Q: What surface of the target does this antibody Fv cover?

A: A mostly helical patch on a Campylobacter polysaccharide pyruvyl transferase family protein, where hydrophobic side chains lie among charged ones. The structures are predictions, and every binding outcome is computed from them rather than measured.

Q: The target sequence is: MNKKYITINFPTDQYKNQNINVLKEVIDICMYFADKNYYIVFVPHIFIDMDFINKVLKNAPHYISRNFIKVAPMIQGDIGTNYLCSIYKYSKLNITGRLHANIASIVSGVPTIGLNVINDRVKSIYQSIDSDSSCVELEENFSKKIINYNNCINYKKIKELKEDTMNKYQLFFKNNGLI

The starting Fv is: VH: EVQLQQSGPELVKPGASVKMSCKASGYINNHNLFHWVKQKPGQGLEWIGYIFIQLEISKYNEKFKGKATLTSDKSSSTAYMELSSLTSEDSAVYYCARDDEDMYWGQGTLVTVSA VL: DIVMTQSPATLSVTPGDRVSLSCRASQSSEKGLHWYRQKSHESPRLLIKYASTLASGIPSRFSGSGSGSDFTLSINSVEPEDVGVYYCQNREPLVLTFGSGTKLEIK

Co-folded model of the target and the binder:
Amino acid sequence: MNKKYITINFPTDQYKNQNINVLKEVIDICMYFADKNYYIVFVPHIFIDMDFINKVLKNAPHYISRNFIKVAPMIQGDIGTNYLCSIYKYSKLNITGRLHANIASIVSGVPTIGLNVINDRVKSIYQSIDSDSSCVELEENFSKKIINYNNCINYKKIKELKEDTMNKYQLFFKNNGLI
Amino acid sequence: EVQLQQSGPELVKPGASVKMSCKASGYINNHNLFHWVKQKPGQGLEWIGYIFIQLEISKYNEKFKGKATLTSDKSSSTAYMELSSLTSEDSAVYYCARDDEDMYWGQGTLVTVSA
Amino acid sequence: DIVMTQSPATLSVTPGDRVSLSCRASQSSEKGLHWYRQKSHESPRLLIKYASTLASGIPSRFSGSGSGSDFTLSINSVEPEDVGVYYCQNREPLVLTFGSGTKLEIK
Repeated sequence: MNKKYITINFPTDQYKNQNINVLKEVIDICMYFADKNYYIVFVPHIFIDMDFINKVLKNAPHYISRNFIKVAPMIQGDIGTNYLCSIYKYSKLNITGRLHANIASIVSGVPTIGLNVINDRVKSIYQSIDSDSSCVELEENFSKKIINYNNCINYKKIKELKEDTMNKYQLFFKNNGLI
Repeated sequence: EVQLQQSGPELVKPGASVKMSCKASGYINNHNLFHWVKQKPGQGLEWIGYIFIQLEISKYNEKFKGKATLTSDKSSSTAYMELSSLTSEDSAVYYCARDDEDMYWGQGTLVTVSA
Repeated sequence: DIVMTQSPATLSVTPGDRVSLSCRASQSSEKGLHWYRQKSHESPRLLIKYASTLASGIPSRFSGSGSGSDFTLSINSVEPEDVGVYYCQNREPLVLTFGSGTKLEIK
């Protein structure tokens, strides 16, 4: 039986809200999903993303980091978008603070939560596709908001979001420099 | 080589609360979970919950929610359990166990609830 | 909810006997099953981890086998010090579930 998984992409520690214990919140998410028998796959998009991933591995319970946390390999070059979509395709939930990861996940039809971590670029994408409720601000107890979203996933809306984003992608991607 | 020292026995009255401790010594790292387990006299082992002391992340057996409260002190590598609103059903030995893939058990804390 | 069923409840044996203790999990468990012995007035001691791996410092007369939902602890020649209650333990993955125990007695 194939084991189900979620995906996490979290940028560096340089967040707009420095008062949040992000490491604790992310480890709490990892422990929650591990307890539900999911793998947690961290997806680095650039080498700096590995700094946070290493902190998680260093500070999580051994049983969790050894048996439940996986780190996707980095693949450079023009195939990066196809690689990201292939990783996200079977994910049960994608949690990410990077613009490109949000778009790749949405167009793959995966339940996605955008984290508004550095600036408002991620928030702007969700506003532009009328899905503000799927973008979470980096604030205390954001892990609980993510867990609550997972309990209330509406797959019909996820399909509609995929289709709407695909229909708008030419203009949207050009205006944001993504194509 | 890892040793767990639990606090001494407690004799308490119904309705009171008791707080017990479990201190780890030897090799201490950031990865350990501490479990609490109840054993009534002549009976089996019953899982109460765990606490990850580094970040104070805990989970409870539903049966013990409201009865047990798990806390910790990271700097002293100590886990605590408080039992509230004690009744005779709470008379038991309470074990802590350190989960670092191997399981290391404390010696147990006897709690006796007597009018 | 995983339910762990152990049998027999009590086993009376003579030193030197070969014995087998059974543990059945209500759900398949491929990794997490452990075996403990608890002597009178002592804390549990880990004997076997992950169904078949002997824990450090445990005599080779102890062995574990099984997979899926059915597991066995074997003692190939019982010694008087083996008196106690034997528990199996499963995990989901951090939640622990214990069996009801098998009491081993010497005749």

H: and L: mark the heavy and light chains, each numbered sequentially, and target residues have no prefix. L:Arg91 in CDR-L3 rests against Tyr63. What happens with tryptophan in its place?

A: Computed binding goes down sharply, and no reliable complex emerges. The rigid indole may fit badly where a flexible, polar side chain sits.

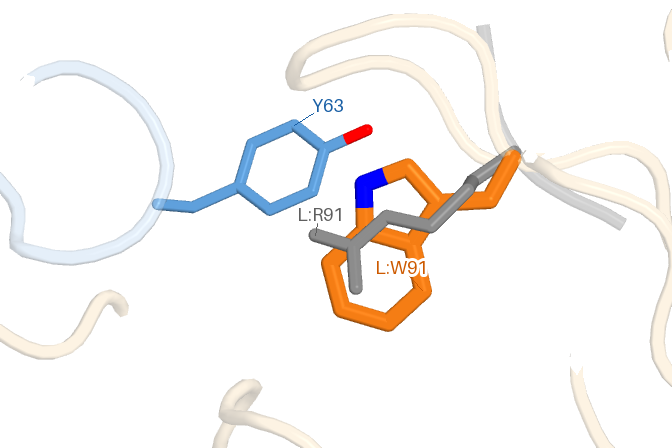
Tryptophan in place of L:Arg91 near Tyr63, with the old side chain gray, the new one orange and target residues blue. Dashes in these pictures mark polar contacts in a single prediction; the text follows the consensus of the predictions, so the two can differ.

Q: H:Leu33 in CDR-H1 touches Pro61. What about aspartate in its place?

A: This variant is a far poorer predicted binder, with no dependable placement on the target. Burying a charge against the nonpolar proline ring is probably costly.

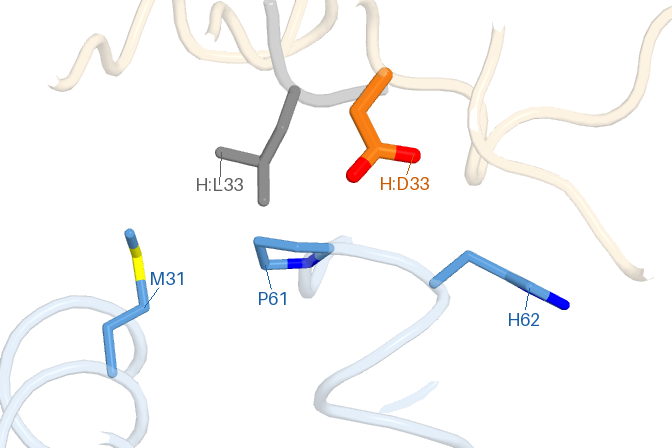
Aspartate in place of H:Leu33, with Met31, Pro61 and His62.

Q: And glutamine in place of H:Glu101, the CDR-H3 residue that forms a salt bridge with Arg66?

A: The modelled interaction gets weaker. Glutamine only grazes Arg66, and a backbone hydrogen bond between H:His31 and His62 disappears. These losses may matter together in this template, though they do not show that the charge itself is required.

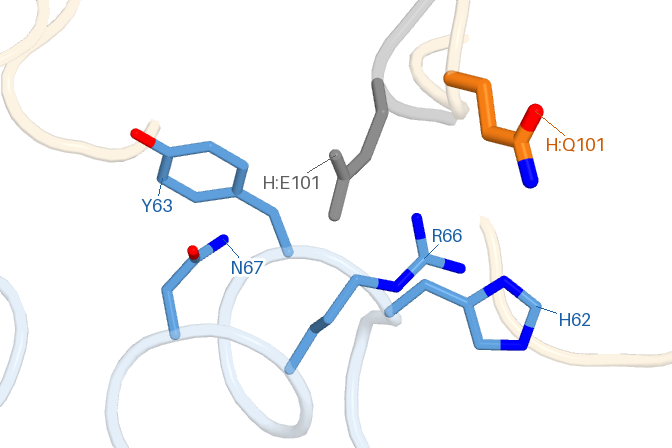
Glutamine in place of H:Glu101, with His62, Tyr63 and Arg66.

Q: H:His31 in CDR-H1 lies against Lys58, Pro61 and His62 and hydrogen-bonds to the backbone of Lys58, Ala60 and His62. What does arginine do in its place?

A: Computed binding goes up, and this variant becomes the template. Arginine gives up the Pro61 packing but keeps those hydrogen bonds, adding others to the Leu57 backbone and to Ser65. Its reach and multiple donors likely suit the exposed carbonyls at this helix end.

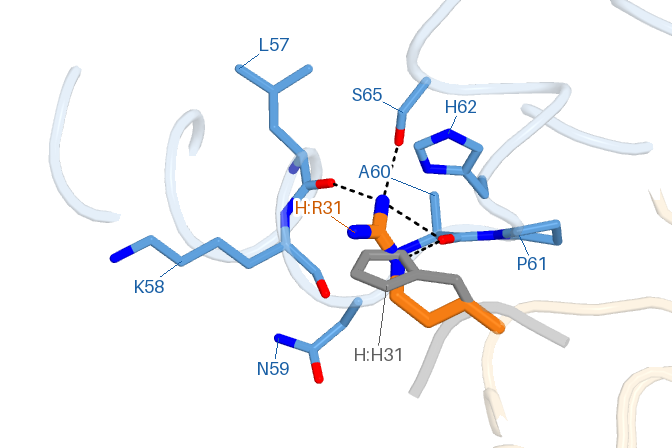
Arginine in place of H:His31, with Leu57, Lys58, Ala60, His62 and Ser65.

Q: Suppose threonine goes in place of H:Arg31, the centre of that network, and serine in place of H:Gln54, which brushes Asn59 from CDR-H2?

A: The pair is expected to reduce affinity greatly. Threonine only skims Lys58 through His62, and serine finds no lasting partner. New contacts elsewhere, including a salt bridge from L:Glu30 to Lys3, do not compensate. Losing arginine's hydrogen bonds is the likely cause, although neither mutation is seen alone.

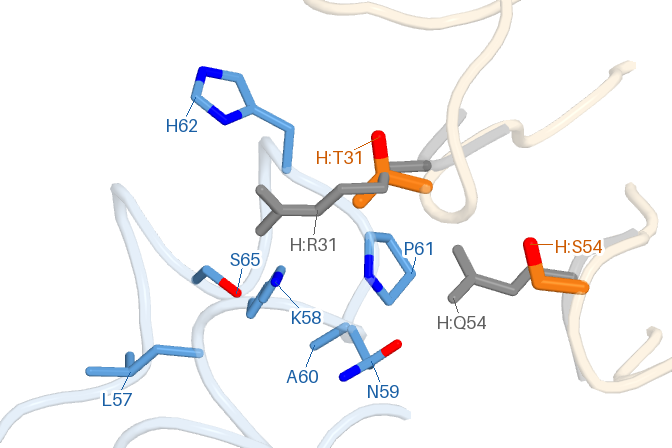
Threonine in place of H:Arg31 and serine in place of H:Gln54, with Leu57 through His62 and Ser65.

Q: H:Phe52 in CDR-H2 covers Met31, Ala60 and Pro61. How does valine fare in its place?

A: The modelled interaction gets much weaker, and the binding geometry becomes uncertain. Valine is hydrophobic too, but probably too small to span these residues as the ring does.

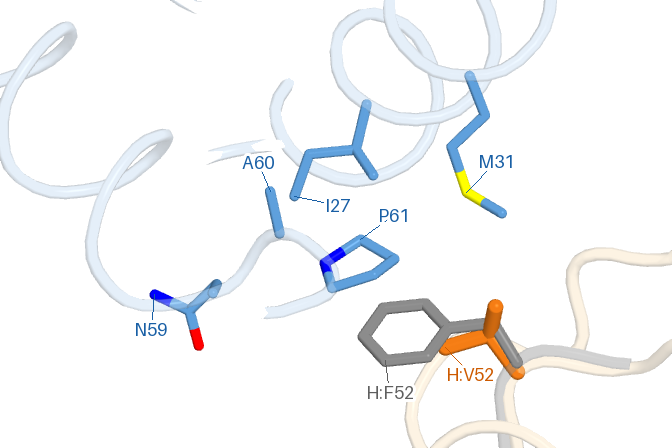
Valine in place of H:Phe52, overlaid on the template's pose, with Met31, Ala60 and Pro61.

Q: What about tryptophan in place of H:Leu33, against Pro61?

A: Computed binding stays about level, so leucine remains. Tryptophan reaches Met31 and Tyr63 as well as Pro61, but H:Phe52 leaves Met31 and H:Arg31 loses its hydrogen bonds to His62 and Ser65. The gains and losses seem to cancel.

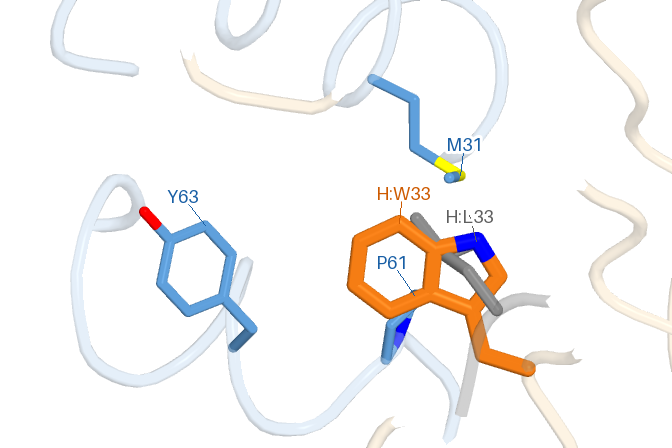
Tryptophan in place of H:Leu33, with Met31, Pro61 and Tyr63.

Q: Glutamate in place of L:Arg91 reverses the charge resting on Tyr63. What follows?

A: Predicted affinity hardly moves, and the template keeps arginine. Glutamate still lies against Tyr63 and adds a backbone hydrogen bond to it. L:Tyr50 also meets Tyr63, while H:Arg31 loses some hydrogen bonding. A flexible polar side chain of either charge apparently serves here.

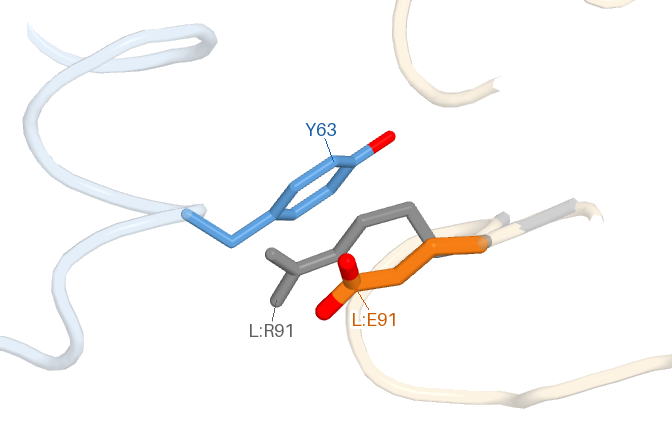
Glutamate in place of L:Arg91 beside Tyr63, with the template overlaid on the new pose.

Q: H:Ile57 in CDR-H2 contacts Lys24, Ile27, Asp28 and Met31. What about phenylalanine in its place, plus isoleucine in place of L:Arg91 beside Tyr63?

A: Computed binding falls steeply, leaving no trustworthy arrangement to inspect. The ring may crowd the helix, or the light chain may miss its polar residue; the effects cannot be separated.

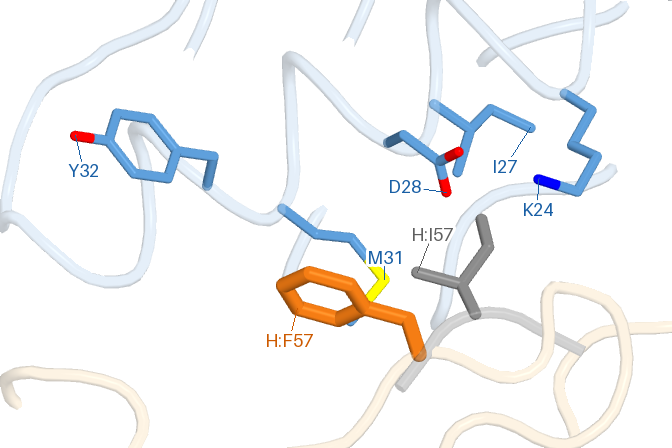
Phenylalanine in place of H:Ile57, with Lys24, Ile27, Asp28 and Met31.

Q: And isoleucine in place of both H:Phe52, over Met31, Ala60 and Pro61, and H:Leu55, which touches Lys24 and Ile27 and makes a backbone hydrogen bond to Lys24?

A: That is a much poorer predicted binder, without a convincing docked position. As with valine, removing the H:Phe52 ring could explain it, so the effect of the other mutation is unknown.

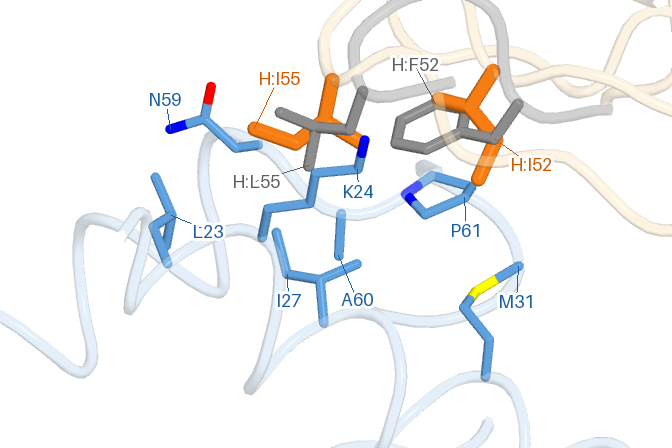
Isoleucine in place of H:Phe52 and H:Leu55, with Lys24, Ile27, Met31 and Pro61.

Q: What does aspartate do in place of H:Arg31, which bonds to Ser65 and the backbone around Lys58?

A: It is expected to reduce affinity severely, and the Fv cannot be placed with confidence. A short, negative side chain presumably cannot supply the donors those carbonyls need.

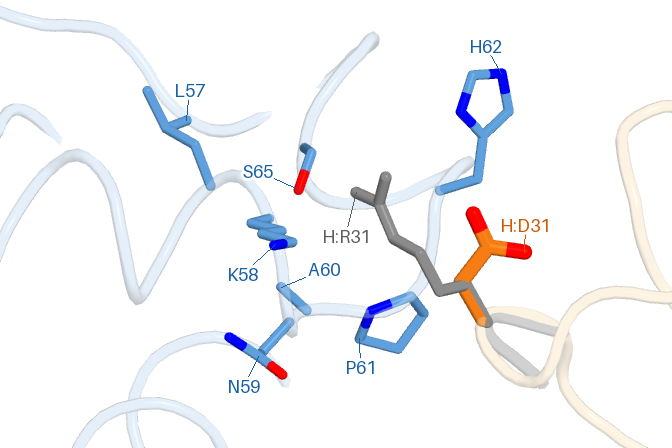
Aspartate in place of H:Arg31, with Leu57, Lys58, Ala60 and Ser65.

Q: How about lysine in place of H:Leu33, on Pro61?

A: The modelled interaction gets far weaker, with no well-defined complex. Since both charges fare badly and tryptophan is tolerated, this position appears to need a hydrophobic side chain.

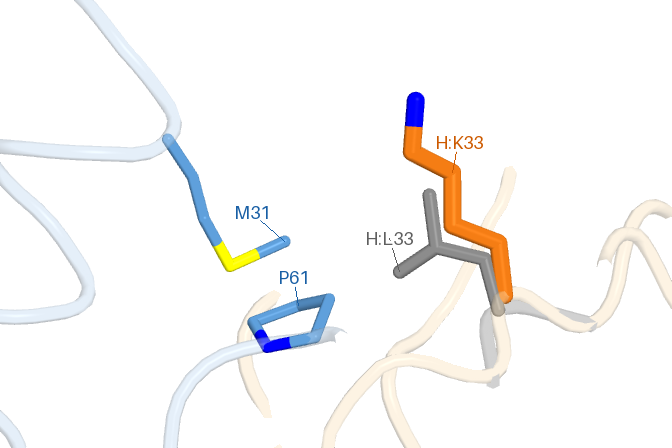
Lysine in place of H:Leu33, overlaid on the template's pose, with Met31 and Pro61.

Q: In CDR-L3, L:Glu92 grazes Asp35, while L:Pro93 sits against Ala34, Asp35 and Phe68. What comes of aspartate in place of L:Glu92 with phenylalanine in place of L:Pro93?

A: This is a better predicted binder, and both mutations join the template. Phenylalanine lies against Lys36 and Asn37, while aspartate lightly touches Ala34, Asn37 and Phe68. Elsewhere, H:Tyr50 gains packing with Asp35, H:Glu101 with Arg66, and L:Glu30 with Lys3. The loop may settle better around the helix end, but neither mutation can take sole credit.

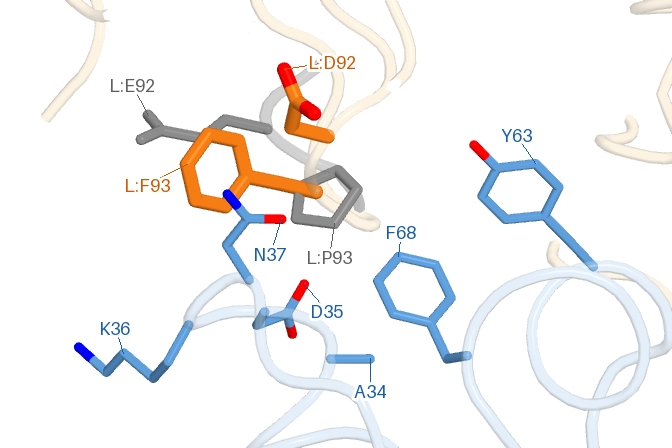
Aspartate in place of L:Glu92 and phenylalanine in place of L:Pro93, with Ala34 through Asn37 and Phe68.

Q: H:Leu55 in CDR-H2 leans on Lys24 and Ile27. What about phenylalanine in its place?

A: The modelled interaction gets stronger, making this the template. The ring keeps both contacts and reaches Leu23, and H:Phe52 now meets Ile27. Broader hydrophobic packing probably outweighs losing a hydrogen bond from H:Gln54 to Asn59 and the contact of L:Leu94 with Tyr63.

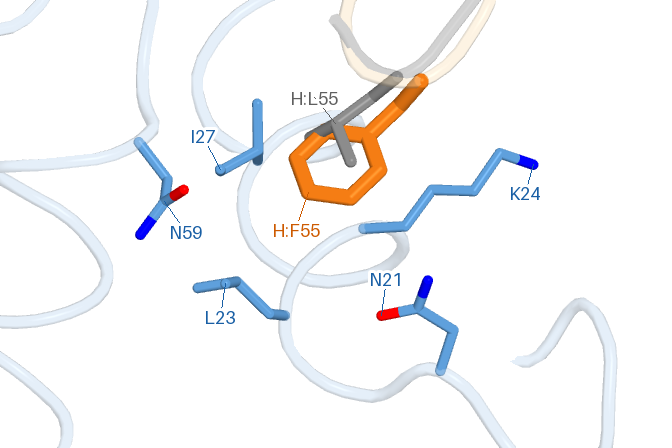
Phenylalanine in place of H:Leu55, with Leu23, Lys24 and Ile27.

Q: And glycine in place of H:Asp99, which touches Tyr63 from CDR-H3?

A: Computed binding is essentially unchanged, so aspartate stays. Glycine makes no consistent contact and some light-chain contacts lapse, but neighbouring H:Asp100 picks up Tyr63 and a salt bridge with Arg66, which may compensate.

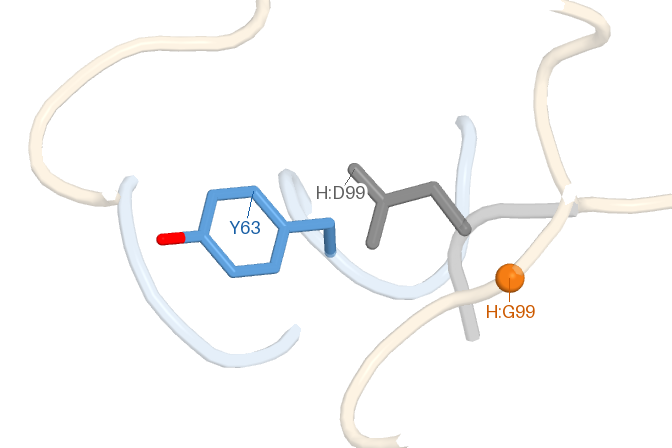
Glycine in place of H:Asp99, with Tyr63.

Q: H:Glu101 lies along Arg66 and pairs with its charge. What does glycine do in its place?

A: Expected affinity is about the same, and the template stands. Glycine scarcely reaches Tyr63 or Arg66, and L:Tyr50 loses a hydrogen bond to Asn67. The salt bridge thus looks dispensable here. The contacts do not explain why glutamine is costly in the starting design while glycine is tolerated in this one.

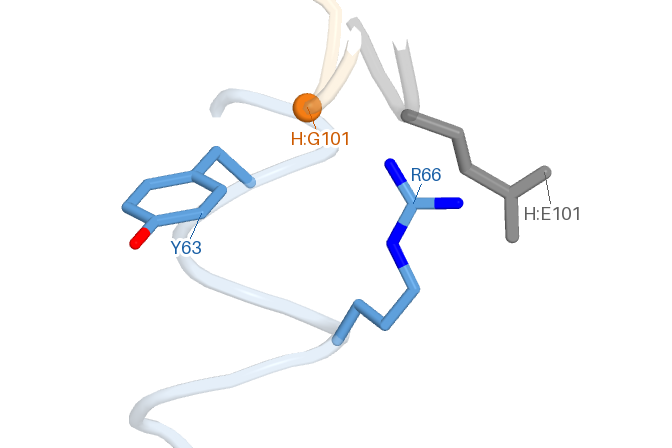
Glycine in place of H:Glu101, with Tyr63 and Arg66.

Q: Which design comes out best overall?

A: The predictions favor this one: VH: EVQLQQSGPELVKPGASVKMSCKASGYINNRNLFHWVKQKPGQGLEWIGYIFIQFEISKYNEKFKGKATLTSDKSSSTAYMELSSLTSEDSAVYYCARDDEDMYWGQGTLVTVSA VL: DIVMTQSPATLSVTPGDRVSLSCRASQSSEKGLHWYRQKSHESPRLLIKYASTLASGIPSRFSGSGSGSDFTLSINSVEPEDVGVYYCQNRDFLVLTFGSGTKLEIK

It carries arginine in place of H:His31, phenylalanine in place of H:Leu55, aspartate in place of L:Glu92 and phenylalanine in place of L:Pro93. It is a far better predicted binder than the start, though confidence in its modelled interface is moderate.

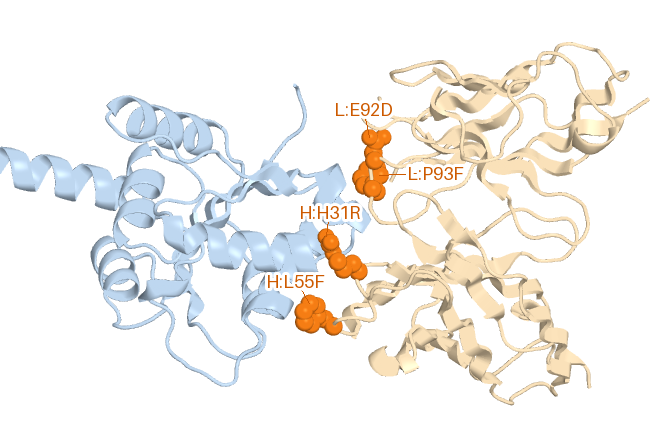
The final complex, with the target pale blue, the binder pale orange and side chains that differ from the start as orange spheres.

Q: So what does this target want from a binder?

A: The predictions favor a long hydrogen-bond donor, H:Arg31, facing Ser65 and the backbone of Leu57 and Ala60. They also favor broad hydrophobic cover, with the rings of H:Phe52 and H:Phe55 spanning Leu23, Ile27, Met31 and Pro61, supported by H:Ile57 and a nonpolar residue like H:Leu33. Nearby, H:Tyr50 and H:Lys59 give Asp35 polar partners.

On the light chain, they favor L:Asp92 and L:Phe93 as a pair, and accept arginine or glutamate at L:91 beside Tyr63. The side chains of H:Asp99 and H:Glu101 each seem individually expendable. The predictions argue against either charge at H:33, a small branched residue at H:52, aspartate and probably other short side chains at H:31, and tryptophan at L:91.